Interviewer: The target is a Holliday junction resolvase: MRIPILGMDPSMRNWGLAFSHLDLEDGTMDPPTLAVVKTAEEAKGKQVRMNSYDIEQAQTLYGEILPMALASKVIFVEVPHGSQSASGMKGYGMCIGILGALRAQGIPFIEVTESESKKLFAGDRNATKDMMIQAARSWYPTANWPMHGGKINASKAEHMADAIAAIHAGVRTSQFQQLIRLLKAV

The starting minibinder is: MSVRIELWRAPVTEDGDLRIEIRLSDDDDDDDDAETVPVQIPKDASDADIAARAAIIRAAARRYRRRRR

All structures and changes in binding here come from prediction, not measurement.

The first trial is I20→V, in the binder's second strand. What happens?

Designer: I20 grazes the target's L179 and L182. Predicted affinity is essentially unchanged, so the starting design remains the incumbent. The smaller valine rests against L179. Elsewhere, binder A10 gains contact with target F109 while binder K43 loses a backbone hydrogen bond to target Q178, changes that may offset each other.

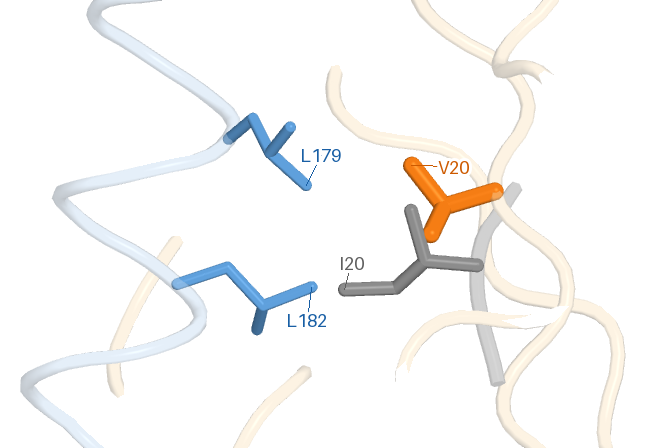
I20→V beside target L179 and L182, with the old side chain gray, the new one orange and target residues blue. These views use one predicted model apiece and draw its polar contacts as dashes; the discussion ignores those that don't recur across predictions.

Interviewer: What about P11→D + A51→E?

Designer: Neither P11, in the first strand, nor A51, in the helix, has a lasting target contact. The pair is favored by the calculation and gives a new incumbent. D11 lies against target P108, and E51 brushes target A185. Removing proline may suit the strand, but neither replacement can be credited alone.

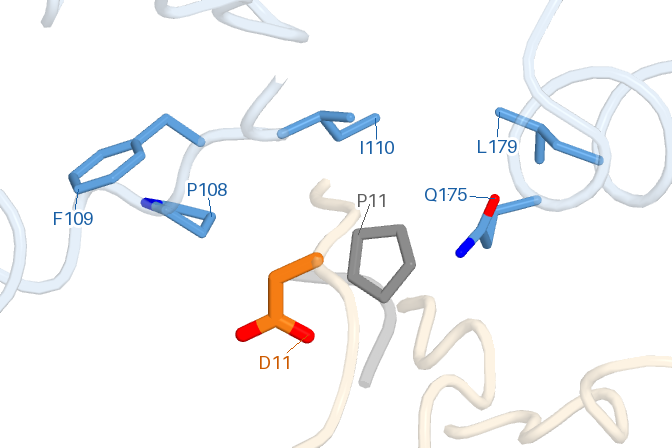
P11→D near target P108, F109, I110, Q175 and L179.

Interviewer: And E6→L + I41→Q?

Designer: E6, in the first strand, has no regular target partner in this incumbent; I41, in the third, leans on target L182. Predicted affinity falls, and the variant cannot be placed reliably. Polar glutamine may suit that leucine poorly, though losing the glutamate could also matter.

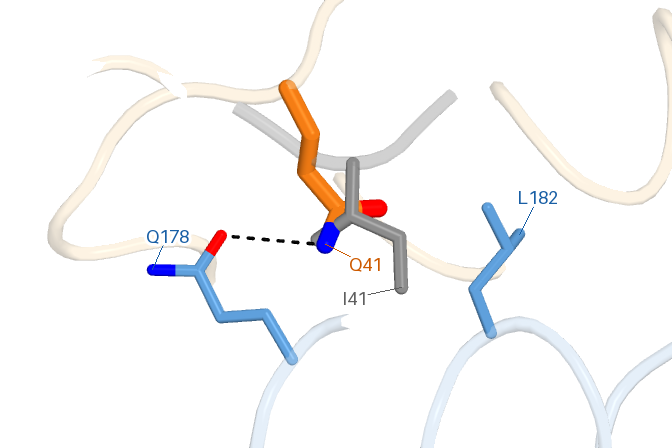
I41→Q with target Q178 and L182.

Interviewer: How does I5→K + R53→K fare?

Designer: I5, in the first strand, meets target V186, and helix residue R53 skims target L182. The calculation sees little difference, so the incumbent stays. Both lysines keep those contacts, probably through their hydrocarbon stems, although binder A54 loses touch with V186.

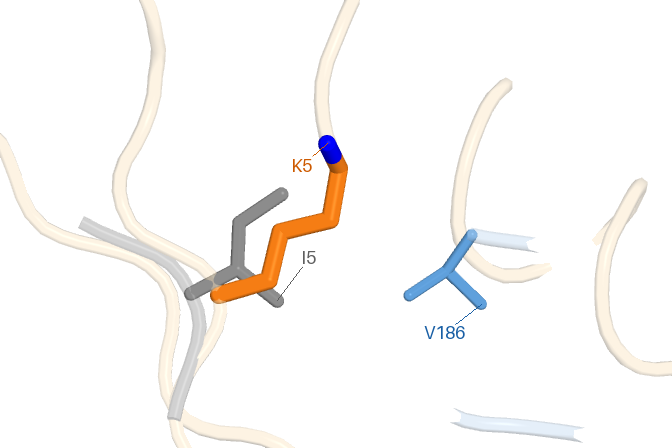
I5→K beside target V186.

Interviewer: What does E6→R + A54→L do?

Designer: E6 holds no consistent contact, while A54 sits on the helix against target A185 and V186. The pair is strongly disfavored by the calculation, and its binding geometry is uncertain. Leucine may crowd a snug site, or arginine may repel target K73, which formed a salt bridge with E6 in the starting design.

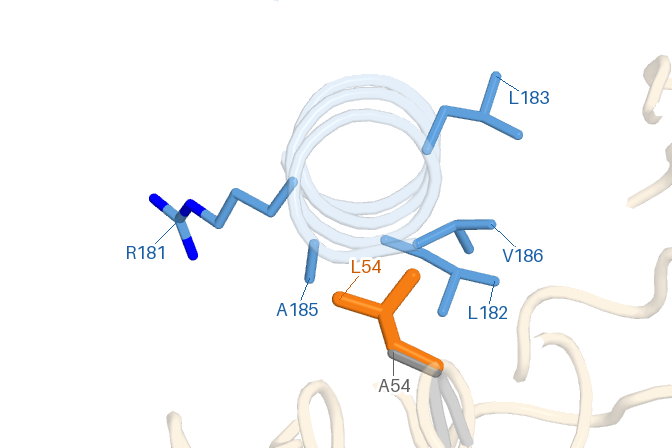
A54→L, overlaid on the earlier design's pose, with target R181, L182, L183, A185 and V186.

Interviewer: What comes of E21→W?

Designer: E21, in the second strand, does not regularly reach the target. Predicted affinity rises, and this becomes the incumbent. W21 settles against target P108. Aromatic rings stack well on proline, which plausibly explains the gain.

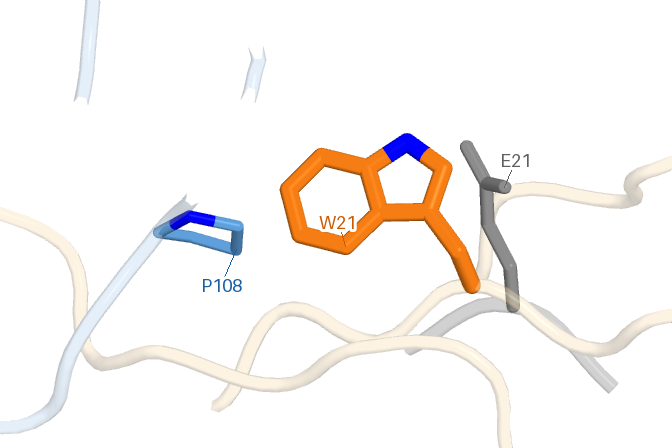
E21→W beside target P108.

Interviewer: And A48→G, in the helix?

Designer: A48 makes no persistent target contact. Predicted affinity holds level, and the incumbent stands. Glycine makes none either, so the missing methyl group seems unimportant to the interface.

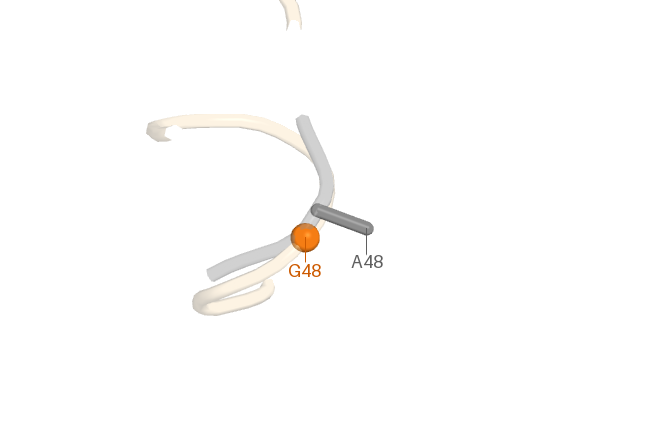
A48→G, with no target residue near enough to draw.

Interviewer: How about D11→S + R58→K?

Designer: D11 now touches target P108 and F109. Helix residue R58 hydrogen-bonds to the backbone of target A185 and lies along V186. The calculation is roughly neutral, so neither is kept. Serine retains only P108, while lysine, another long hydrogen-bond donor, reproduces both of arginine's interactions.

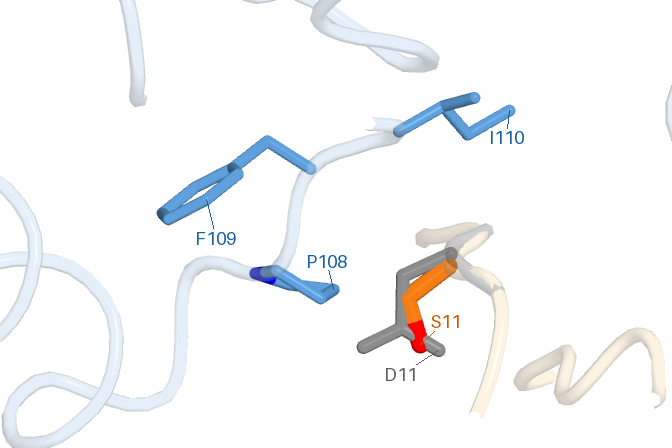
D11→S near target P108, F109 and I110.

Interviewer: What happens with E6→A?

Designer: E6 lightly contacts target K73 in this incumbent. Predicted affinity drops. Alanine has no stable contact, and a new backbone hydrogen bond from binder A45 to target R181 does not compensate. Glutamate probably offers useful attraction to the lysine even without a steady salt bridge, which would fit the earlier trials that replaced it.

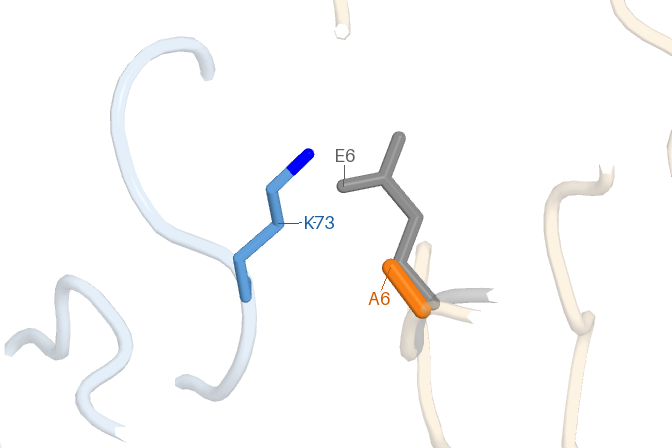
E6→A near target K73.

Interviewer: And R9→Y, in the first strand?

Designer: R9 lies against target P108. The replacement is disfavored by the calculation, and no dependable arrangement emerges. A rigid ring may fit this loop region less readily than flexible arginine, but there are no trustworthy contacts to confirm that.

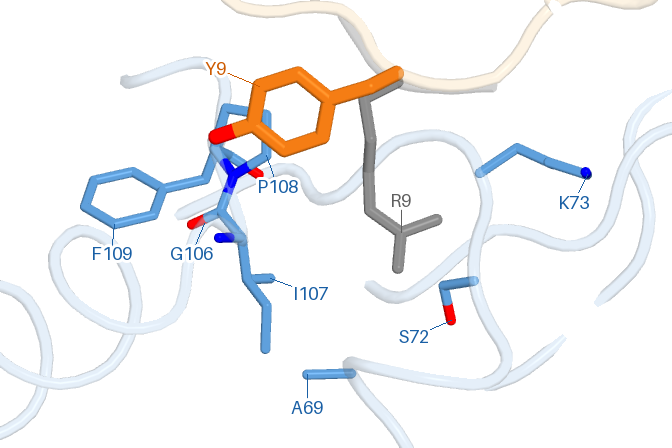
R9→Y, overlaid on the earlier design's pose, with target A69, S72, K73 and G106 through F109.

Interviewer: What does S46→Y do?

Designer: S46, in the loop before the helix, just reaches target R181. Predicted affinity falls sharply, and the variant's placement is unclear. Tyrosine may be too bulky beside the target's helix, or may disturb the binder's loop.

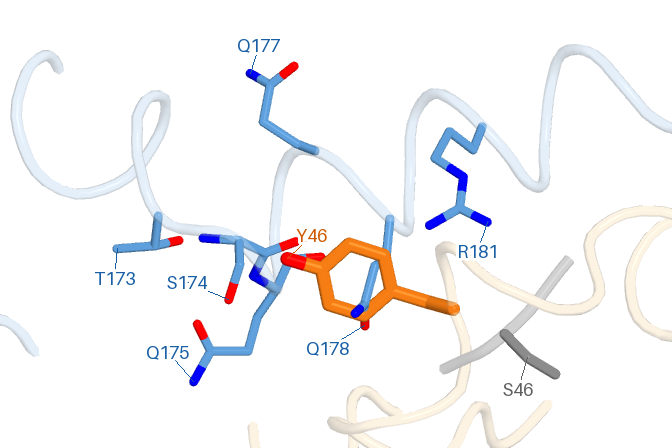
S46→Y, overlaid on the earlier design's pose, with target T173, S174, Q175, Q177, Q178 and R181.

Interviewer: Next is D11→E + D44→I.

Designer: D11 contacts target P108 and F109, and loop residue D44 grazes target Q178. Predicted affinity hardly moves, leaving the incumbent in place. E11 keeps P108, while I44 finds no regular partner. Binder K43 loses its backbone hydrogen bond to Q178, but binder A45 gains one to target R181 and meets Q178, and binder R53 closes on target L182. These exchanges may cancel out.

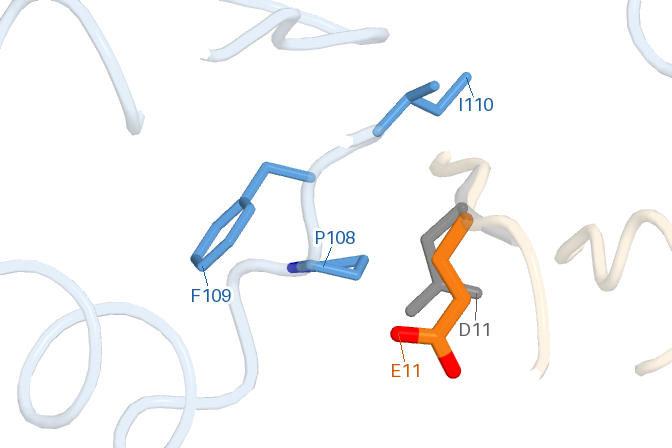
D11→E near target P108, F109 and I110.

Interviewer: What about A10→M?

Designer: A10, in the first strand, lightly touches target K73, V74, P108, F109, I110 and L179. The calculation has no clear preference, so alanine stays. Methionine presses against P108, I110 and L179, and binder A45 gains a backbone hydrogen bond to target R181. However, binder D11 loses P108 and binder I50 loses target L182, so the extra bulk seems merely to redistribute contacts.

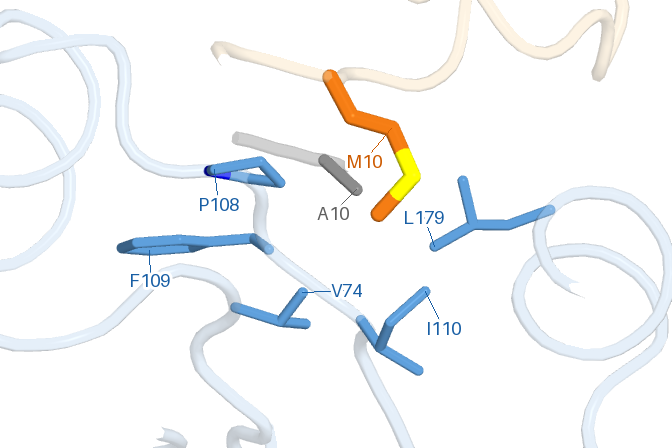
A10→M among target V74, P108, F109, I110 and L179.

Interviewer: And A45→L + A54→G?

Designer: Loop residue A45 skims target Q178 and R181, while A54 nestles against target A185 and V186. Predicted affinity falls steeply, with no reliable model of the complex. Glycine removes a contacting methyl group and can loosen a helix, while leucine may crowd the loop. Either could be responsible.

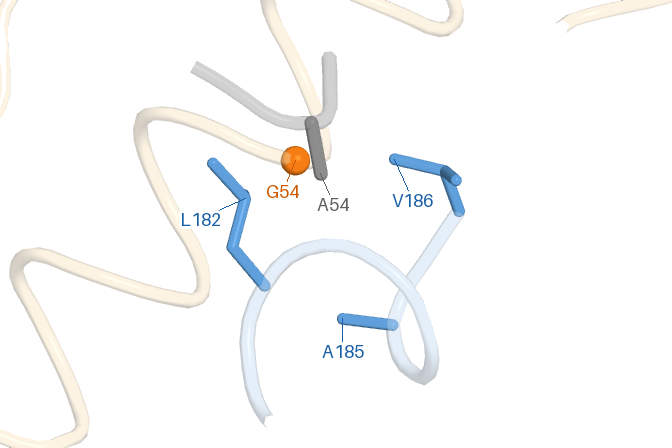
A54→G with target L182, A185 and V186.

Interviewer: How does S46→T fare?

Designer: S46 has only its marginal contact with target R181. Predicted affinity is about the same, and serine stays. Threonine keeps that light touch, suggesting that this position accepts a small polar residue far more easily than a large ring.

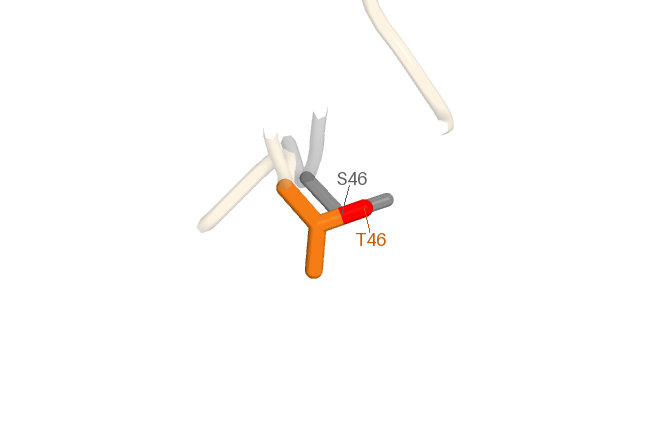
S46→T, with no target residue close enough to show.

Interviewer: What about R9→L?

Designer: R9 rests on target P108. Predicted affinity declines. Leucine still meets P108, so that contact alone does not explain the result. Since tyrosine also fared worse, arginine's charge or far-reaching hydrogen-bond donors probably matter here.

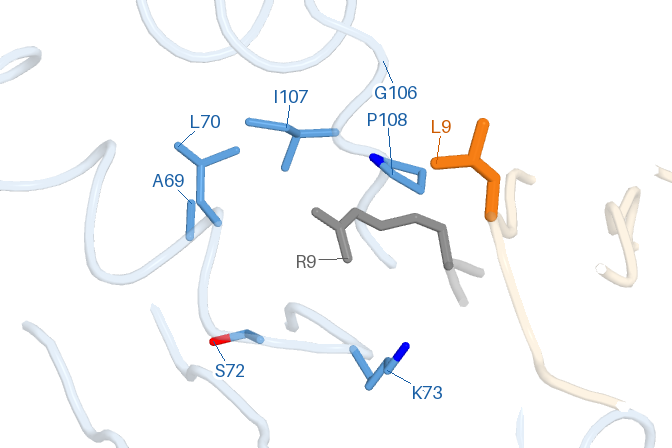
R9→L with target A69, L70, S72, K73, G106, I107 and P108.

Interviewer: What does I20→V do in the present incumbent?

Designer: I20 now sits firmly against target L179 and L182. The replacement is strongly favored by the calculation and becomes the incumbent. Valine keeps both contacts, and binder L7 gains target L183. A shorter side chain may let the strands settle closer. The same replacement was neutral before D11, E51 and W21 arrived, so its value appears to depend on context.

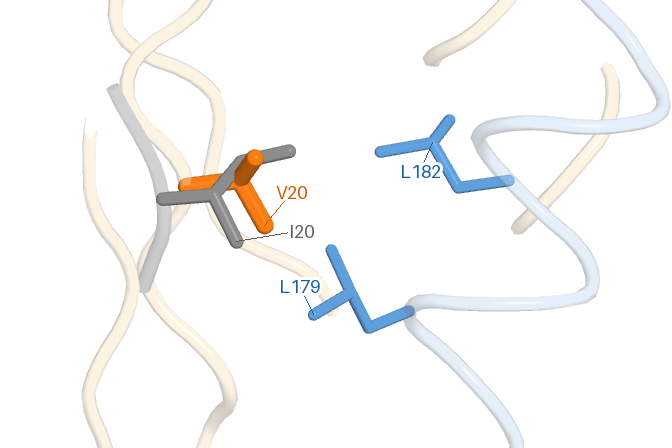
I20→V against target L179 and L182.

Interviewer: And W21→L?

Designer: W21 lies against target P108. Predicted affinity falls a long way, so tryptophan stays. Leucine has no lasting target contact, just as glutamate had none. Being hydrophobic is apparently insufficient; the broad ring's reach seems to count.

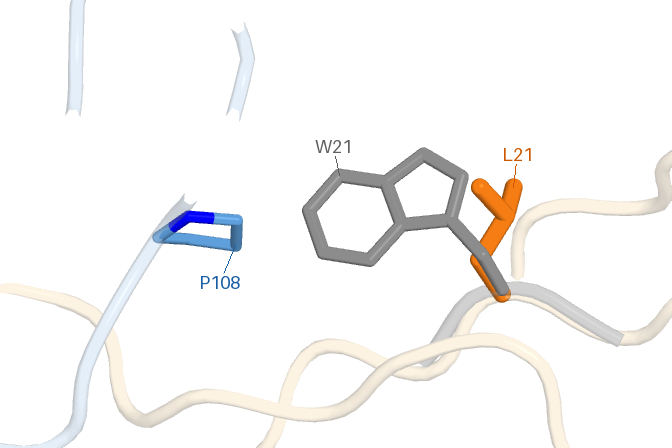
W21→L near target P108.

Interviewer: Which design comes out best overall?

Designer: The one carrying P11→D + I20→V + E21→W + A51→E. Its predicted affinity is far above the starting design's, and its interface is modelled with confidence.

Its sequence is: MSVRIELWRADVTEDGDLRVWIRLSDDDDDDDDAETVPVQIPKDASDADIEARAAIIRAAARRYRRRRR

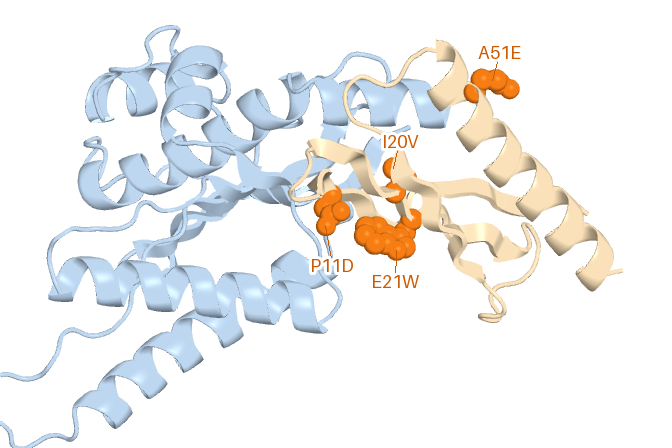
The whole final complex, with the target pale blue, the binder pale orange and side chains that differ from the start as orange spheres.

Interviewer: What does this target want from a binder?

Designer: The predictions favor hydrophobic cover for the target's L179, L182, L183 and V186, supplied by binder I5, L7, L18, V20, I41, I50, A54 and I57. At position 20, compact valine is preferred once the other replacements are present.

Around target P108, they favor tryptophan at binder position 21 and arginine at 9, which in the final model hydrogen-bonds to the backbone of target L70 and S72. Glutamate is preferred at binder position 6, near target K73. Binder D47 adds a salt bridge to target R181, and binder R58 a hydrogen bond to the backbone of target A185. Position 11 appears to accept several polar residues.

The predictions discourage leucine at 21, tyrosine at 46, and giving up R9 or E6. Keeping A54, I41 and A45 is also prudent, although the evidence for them comes only from paired replacements.